# Nanobody substitutions at the interface with a Bet v I/Major latex protein

The target was a Bet v I/Major latex protein domain-containing protein from Asteraceae.

Target sequence: MALSGKLIGYAEISKKGDVFHDLFRHNPHEIVAIAPNKIIEAVNEENHMAVFKVIGGDLVEELYKSFTIILHVEQKGDGQVATWTFEFEKPNVSVPYPTSMMDYLCDLVKDLDAHGSTN

Starting nanobody, numbered sequentially along the chain: EVQLVESGGGVVQPGGSLRLSCAASGSTISGNSLAWYRQAPGKQRELVALIFPRNPIVSADSVKGRFTISRVNAKDTVYLQMNSLRPEDTALYYCYMRKYYGYDSVIYWGQGTLVTVSS

Folding the sequences together gives this model.
């Protein structure tokens, strides 16, 4: 079983606002709830992409040898789609894939869409 | 001083259940990561389950579906509900908290509580 892994998740957004910046500018710790204090951010404003390389905390000190989170927000019809990509290396085969963290980030997008839709 | 005190360990037959508790003093658990680790005689310590500050959970494949980590921030307490116990679950179970201080963090360990599953 390969130690390098990739996991992709999608969340559809009915809201038309600036969801890209809502996800990390207005609530900067929401994306980093799983790695709260040593994330290096790279942001491409033209493509609505952000790269978070995790450099400290439980993800890379207790679980994975490396862990990168990529956010991409694209237009889809009258709404948007947020795509989360995890790229990681497991220290051994017994470390699980980070599915609960993917579910958490997708749920954050759905929660943002629900609350933003009522505003 | 930050202290973690485990309780709830004991002797149980295969198929039984136990609930471990870990009370934190000297710190809140809100905003911190919490986990249960275990160490069987002659083996290395291994992660059982970890719960992140915003509640994503990672569990070892060997306990998935049987053990559930949870937290009650208002009580500064983390729990491990252990169901369908097996002899191989016999170990000293340790409470873990990673507390964040800006860019850095400190890990606190409890003294451990013994779980014995005997046939």
């Amino acid at each position: 079983m390969a130690l390098s892994g990739k996991l992709i998740g999608y969340a559809e957004i009915s809201k038309k606002g600036d969801v890209f910046h809502d996800l990390f500018r207005h609530n900067p710790h929401e994306i980093v709830a799983i790695a709260p204090n040593k994330i290096i951010e790279a942001v491409n404003e033209e493509n609505h992409m952000a790269v978070f390389k995790v450099i400290g905390g439980d993800l890379v000190e207790e679980l994975y040898k490396s862990f990168t989170i990529i956010l991409h927000v694209e237009q889809k019809g009258d709404g948007q789609v947020a795509t989360w990509t995890f790229e990681f290396e497991k220290p051994n085969v017994s470390v699980p894939y980070p599915t609960s963290m993917m579910d958490y980030l997708c749920d954050l997008v759905k929660d943002l869409d629900a609350h933003g839709s009522t505003n | 001083e930050v202290q973690l005190v485990e309780s709830g360990g004991g002797v149980v037959q295969p198929g039984g259940s136990l609930r471990l508790s870990c009370a934190a003093s000297g710190s809140t658990i809100s905003g911190n990561s919490l986990a249960w680790y275990r160490q069987a005689p002659g083996k290395q310590r291994e992660l059982v389950a970890l719960i992140f500050p915003r509640n994503p959970i990672v569990s070892a494949d060997s306990v998935k579906g049987r053990f559930t980590i949870s937290r009650v921030n208002a009580k500064d307490t983390v729990y491990l509900q252990m169901n369908s116990l097996r002899p191989e679950d016999t170990a000293l179970y340790y409470c873990y908290m990673r507390k964040y201080y800006g860019y850095d963090s400190v890990i606190y360990w409890g003294q451990g509580t013994l779980v014995t599953v005997s046939s």

All structures and effects on binding were computed predictions, not measurements.

## The CDR2 and CDR3 loops

In the P53->R + R54->H variant, the predicted interaction with the target was weakened relative to the starting design. In CDR2, R53 lay against target A33 and P36, where proline had only grazed A33. H54 kept the packing on target A33 and Y104 but lost the salt bridge to target E30. Histidine is shorter than arginine and mostly neutral, so the lost bridge was a plausible cause, though neither substitution was tested alone.

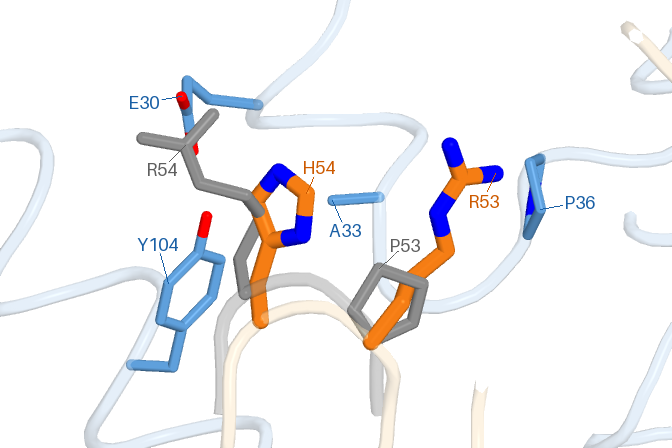
P53->R + R54->H near target E30, A33, P36 and Y104, with old side chains gray, new ones orange and target residues blue. In every panel, a dashed line is a polar contact in that particular model; the text counts only contacts that most of the models share.

For the F52->I + Y103->F + S105->R variant, the interface was predicted to bind far worse, and the nanobody could not be placed reliably. F52 in CDR2 had rested on a largely hydrophobic patch of target I34, D58, L59, L63 and M101. In CDR3, Y103 had packed against target N37 and hydrogen-bonded to it through the backbone, while S105 only brushed it. Phenylalanine could retain a backbone bond, and the old contacts did not single out a cause.

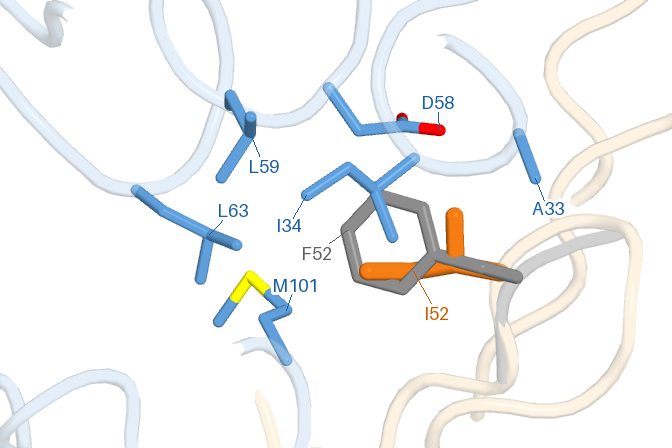
F52->I, overlaid on the earlier pose, among target I34, D58, L59, L63 and M101.

With L50->D + D104->Y, the running best remained by far the better predicted binder. No dependable pose emerged. L50 in CDR2 had packed against target D58, and D104 in CDR3 had formed a salt bridge with target K38. The design thus put an acid beside an acid and removed a charge pair, either of which could have been costly.

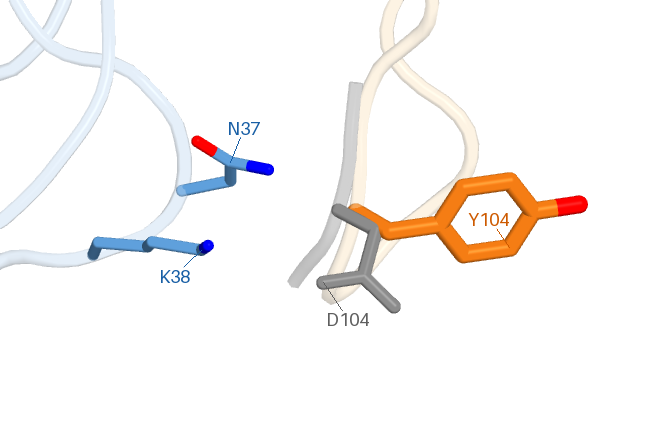
D104->Y, overlaid on the earlier pose, beside target N37 and K38.

In the S59->A + Y96->W + D104->I variant, the modelled interaction was greatly weakened, leaving the binding geometry uncertain. S59 in CDR2 had made only glancing contact with target P96, whereas Y96 in CDR3 had hydrogen-bonded to target D58 and leaned on target E62. Tryptophan may have been too bulky there, and isoleucine at binder position 104 could not pair with target K38.

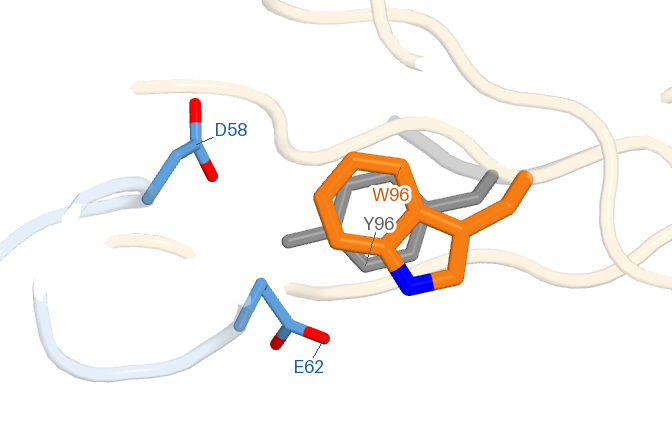
Y96->W beside target D58 and E62.

For the F52->Y variant, computed binding was far worse, with no reliable pose. The only addition was a hydroxyl on the ring that had sat among target I34, L59, L63 and M101. This patch probably lacked either the room or a hydrogen-bonding partner for a polar tip.

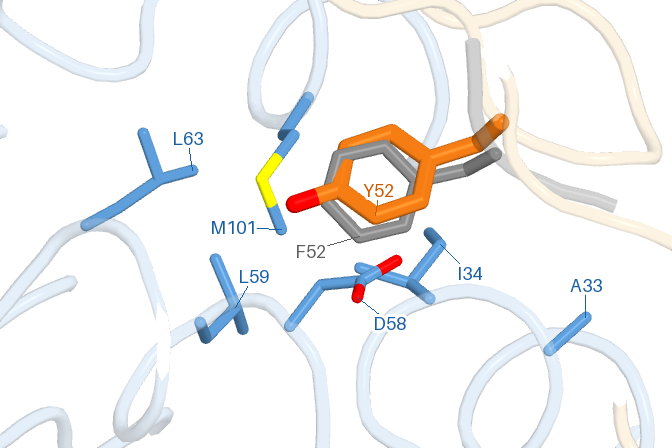
F52->Y among target I34, D58, L59, L63 and M101.

After R98->K, the running best was still expected to be much the better binder, and the variant's position on the target was unresolved. R98 in CDR3 had packed near target G57 and formed salt bridges with D58, E61 and E62 on an acidic target helix. Lysine kept the charge, which suggested that the reach of arginine and its broad, hydrogen-bonding guanidinium group mattered in this setting.

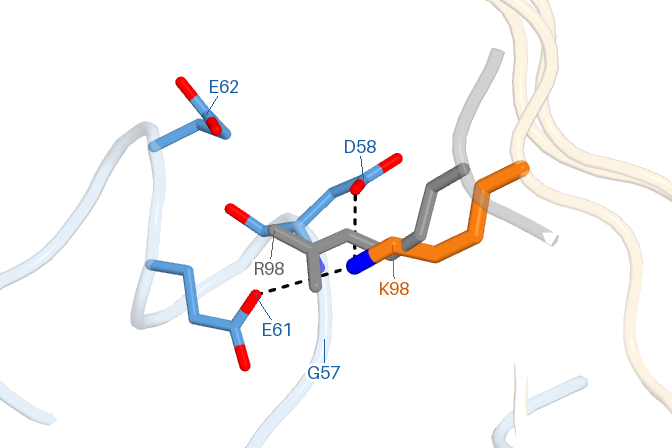
R98->K facing target G57, D58, E61 and E62.

In the S33->M + Y100->F variant, the predicted interaction was sharply weakened, and no trustworthy complex was obtained. S33 in CDR1 had hydrogen-bonded to target D58, and Y100 in CDR3 had covered target P36 and N37. Both substitutions removed a hydroxyl, and methionine also brought nonpolar bulk toward a carboxylate. Their effects could not be separated.

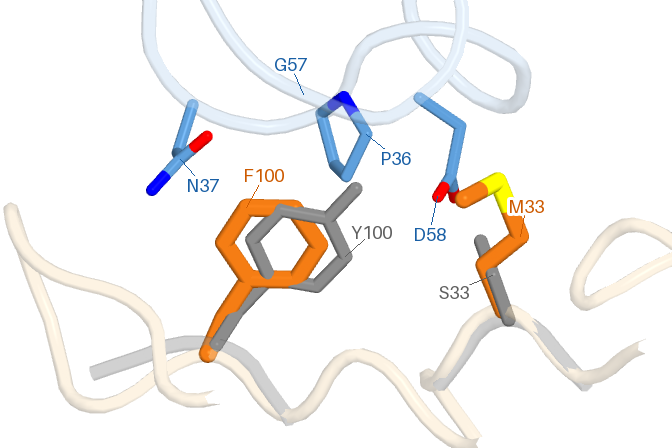
S33->M + Y100->F, overlaid on the earlier pose, near target P36, N37, G57 and D58.

For the P53->G + R54->E + Y96->A variant, the interface was expected to bind much worse. Without a settled pose, only the former contacts offered clues. Binder E54 would face target E30 with a like charge, and binder A96 could not reach target D58 and E62 as tyrosine had. Glycine in place of proline may also have loosened CDR2.

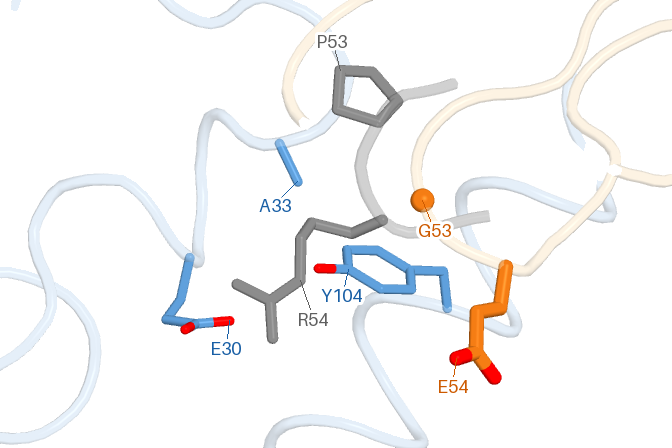
P53->G + R54->E, overlaid on the earlier pose, near target E30, A33 and Y104.

## The hydrophobic patch around target L63

With V58->F, the running best, still the starting design, was outperformed as a predicted binder. Valine in CDR2 had touched target L63 and P96. Phenylalanine kept target L63 and exchanged P96 for Y64, P98 and M101, while binder P53 settled against target A33. The larger ring probably filled this nonpolar surface more completely. This design became the running best.

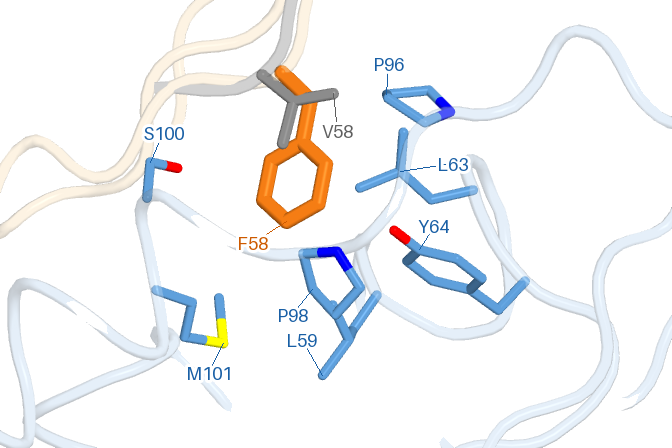
V58->F among target L63, Y64, P96, P98 and M101.

In the F52->I + Y96->F variant, the predicted interaction was roughly preserved. I52 kept contact with target D58 and gained I34, but lost L59, L63 and M101. F96 stayed against target E62 without the hydrogen bond to D58. Elsewhere, binder L50 reached target L63 and binder D61 made a backbone hydrogen bond with target S94, while P53 no longer packed against target A33, nor R98 against target D58. Gains may have offset losses, and neither the F52 ring nor the Y96 hydroxyl appeared essential in this background. The substitutions were not carried forward.

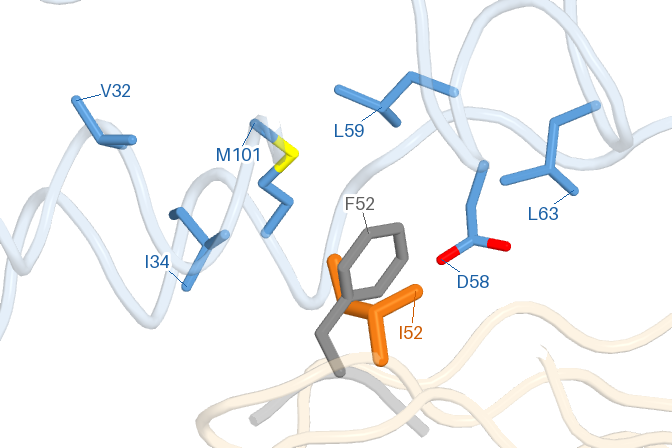
F52->I with target V32, I34, D58, L59, L63 and M101.

For the P53->L + F58->I variant, modelled binding was far worse. L53 contacted target P36 instead of A33. I58 retained target L63, Y64 and M101 but traded P98 for P96, and binder L47 newly touched target L63. These modest shifts did not explain the size of the loss, although a flat ring at binder position 58 or the rigidity of P53 may have mattered.

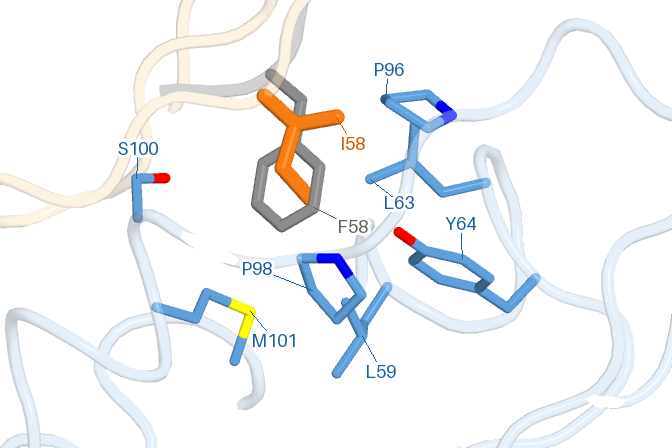
F58->I among target L63, Y64, P96, P98 and M101.

## The helix from target D58 to L63

After R98->Y, the running best remained the far stronger predicted binder, and the variant had no well-defined placement. Tyrosine could not reproduce the salt bridges to target D58, E61 and E62. With Y96 still beside it, neither position offered the acidic helix a positive charge, a likely reason for the loss.

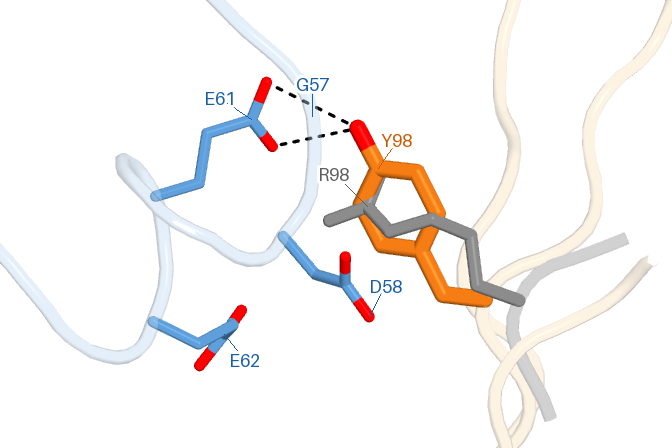
R98->Y facing target G57, D58, E61 and E62.

In the L50->Y + Y96->I variant, the computed interaction was severely weakened, and new contacts could not be assigned. Both original residues had met target D58, L50 by packing and Y96 by a hydrogen bond. Tyrosine at binder position 50 may have crowded the helix, while the short, branched I96 may have fallen short of target E62.

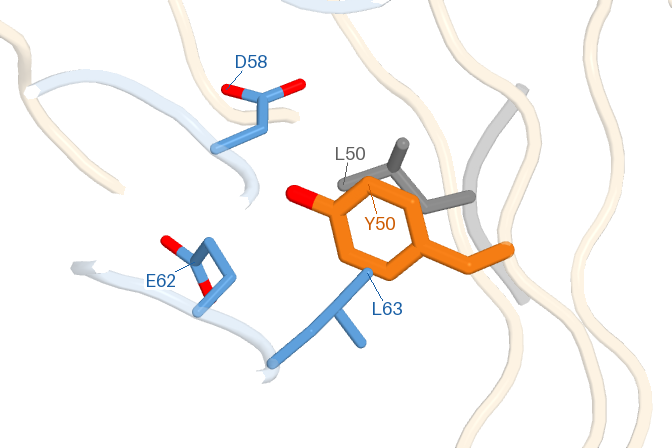
L50->Y beside target D58, E62 and L63.

For the F52->L + Y101->E + V106->E variant, the interface was predicted to bind better. L52 touched only target L59, giving up D58, L63 and M101. CDR3 positions 101 and 106 had no persistent target contact before or after. Nearby, binder P53 moved from target A33 to I34, F58 gained target L59, and the G102 backbone hydrogen-bonded to target N37. The loops may have seated more closely, but no single substitution could be credited. All three entered the running best.

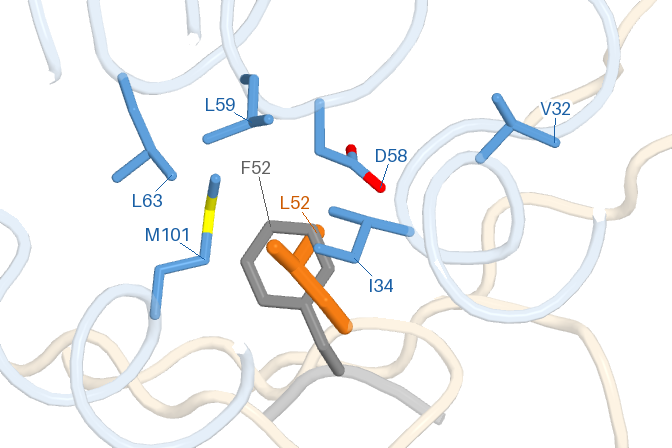
F52->L with target V32, I34, D58, L59, L63 and M101.

With Y96->R + R98->Y, the running best was outperformed in predicted binding. R96 formed a salt bridge with target D58, replacing tyrosine's hydrogen bond there and its packing on target E62. Y98 gave up arginine's salt bridges but lay along target G57, D58 and E61, hydrogen-bonding to E61 and the G57 backbone. Binder S33 gained packing on target D58, as did Y37 and L50 on target E62.

Because R98->Y alone had fared so poorly, R96 probably supplied the charge that freed position 98 for packing and hydrogen bonding. The three substitutions adopted in between may also have helped. The pair was carried forward.

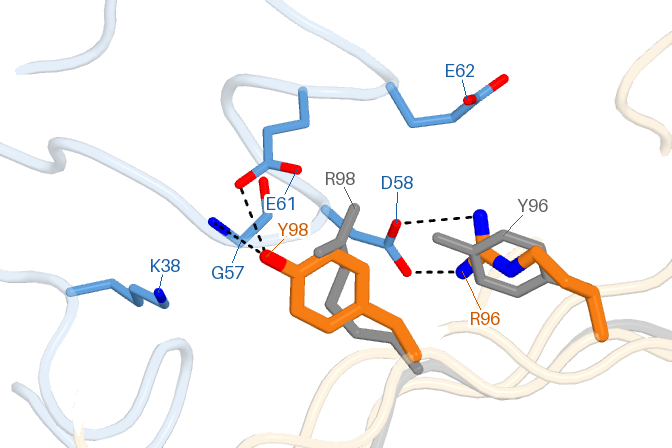
Y96->R + R98->Y near target K38, G57, D58, E61 and E62.

## The surfaces around target P36 and S100

In the Y100->W variant, the predicted interaction was greatly weakened. In the running best, binder Y100 lay against target A35, P36, K38 and G57 and hydrogen-bonded to the backbone of target D58. Tryptophan kept only target P36 and K38, and binder F58 lost its contact with target L59. The site seemed to suit a narrower ring tipped with a hydroxyl.

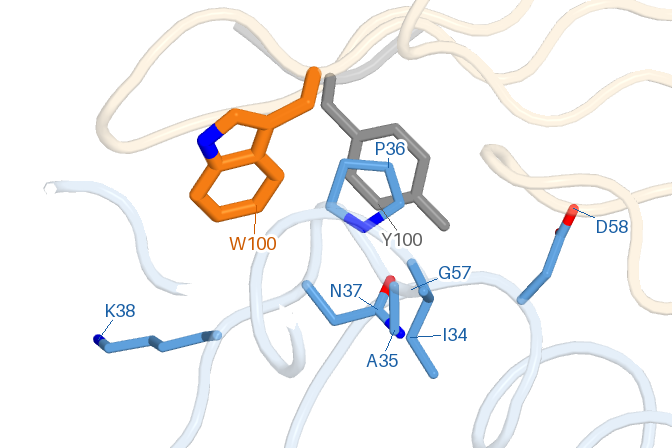
Y100->W among target A35, P36, N37, K38, G57 and D58.

For the P56->A variant, binding was expected to be far worse. By this stage, P56 in CDR2 rested on target S100, M101 and Y104, and alanine lost the contact with Y104. Proline packs well against aromatic rings and restrains the backbone, so both lost packing and a more flexible loop may have contributed.

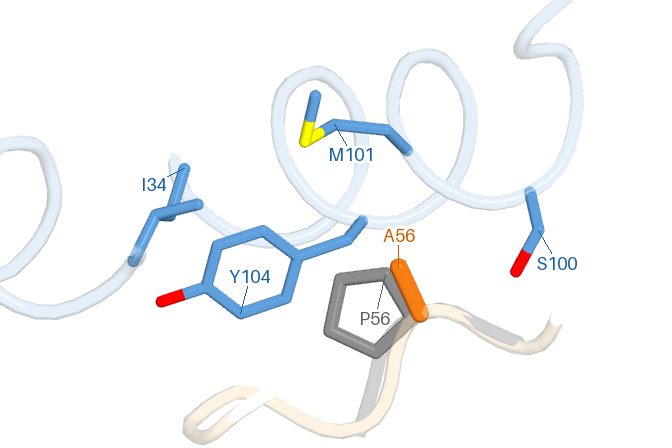
P56->A beside target I34, S100, M101 and Y104.

After I57->F + R96->L, the running best stayed much the better predicted binder, and the variant could not be positioned with confidence. I57 in CDR2 had hydrogen-bonded to target S100 through its backbone, which phenylalanine could in principle also do. Leucine could not replace the R96 salt bridge to target D58 and left positions 96 and 98 both uncharged. This was the likelier cause, though it was not isolated.

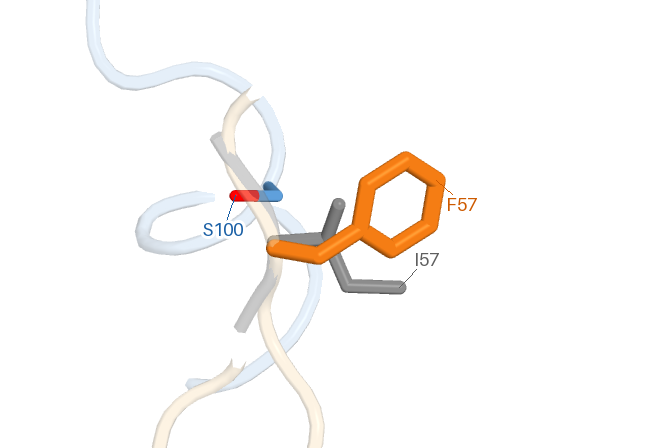
I57->F, overlaid on the earlier pose, beside target S100.

## The interface as a whole

The best design overall carried F52->L + V58->F + Y96->R + R98->Y + Y101->E + V106->E. It was predicted to bind far better than the starting nanobody, with a confidently modelled interface.

Final sequence: EVQLVESGGGVVQPGGSLRLSCAASGSTISGNSLAWYRQAPGKQRELVALILPRNPIFSADSVKGRFTISRVNAKDTVYLQMNSLRPEDTALYYCRMYKYEGYDSEIYWGQGTLVTVSS

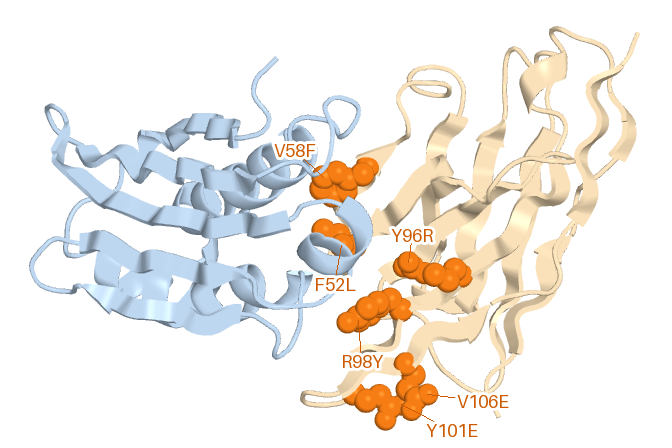
The final complex, with the target pale blue, the binder pale orange and side chains that differ from the start as orange spheres.

Opposite the target's acidic D58, E61 and E62, the predictions favored an arginine at binder position 96 or 98. The preferred arrangement paired R96 with Y98, supported by hydrogen bonds from S33 and framework Y37 and by packing from L50. Lysine did not stand in for R98, and every design without arginine at either position fared far worse.

On the hydrophobic patch around target L59, L63, Y64 and M101, the predictions favored phenylalanine at binder position 58, the only gain traced to a single substitution. Binder position 52 accepted smaller nonpolar side chains in designs carrying F58, whereas tyrosine there was strongly disfavored in the starting design.

Around these sites, the predictions favored keeping binder Y100 against the target's P36 loop, P56 against target Y104 and, on less direct evidence, R54 paired with target E30. They argued against tryptophan at binder position 100 and alanine at 56. Acids at binder positions 50 or 54, a bulky residue at 33 and replacement of P53 also appeared best avoided, although these were tested only in combination.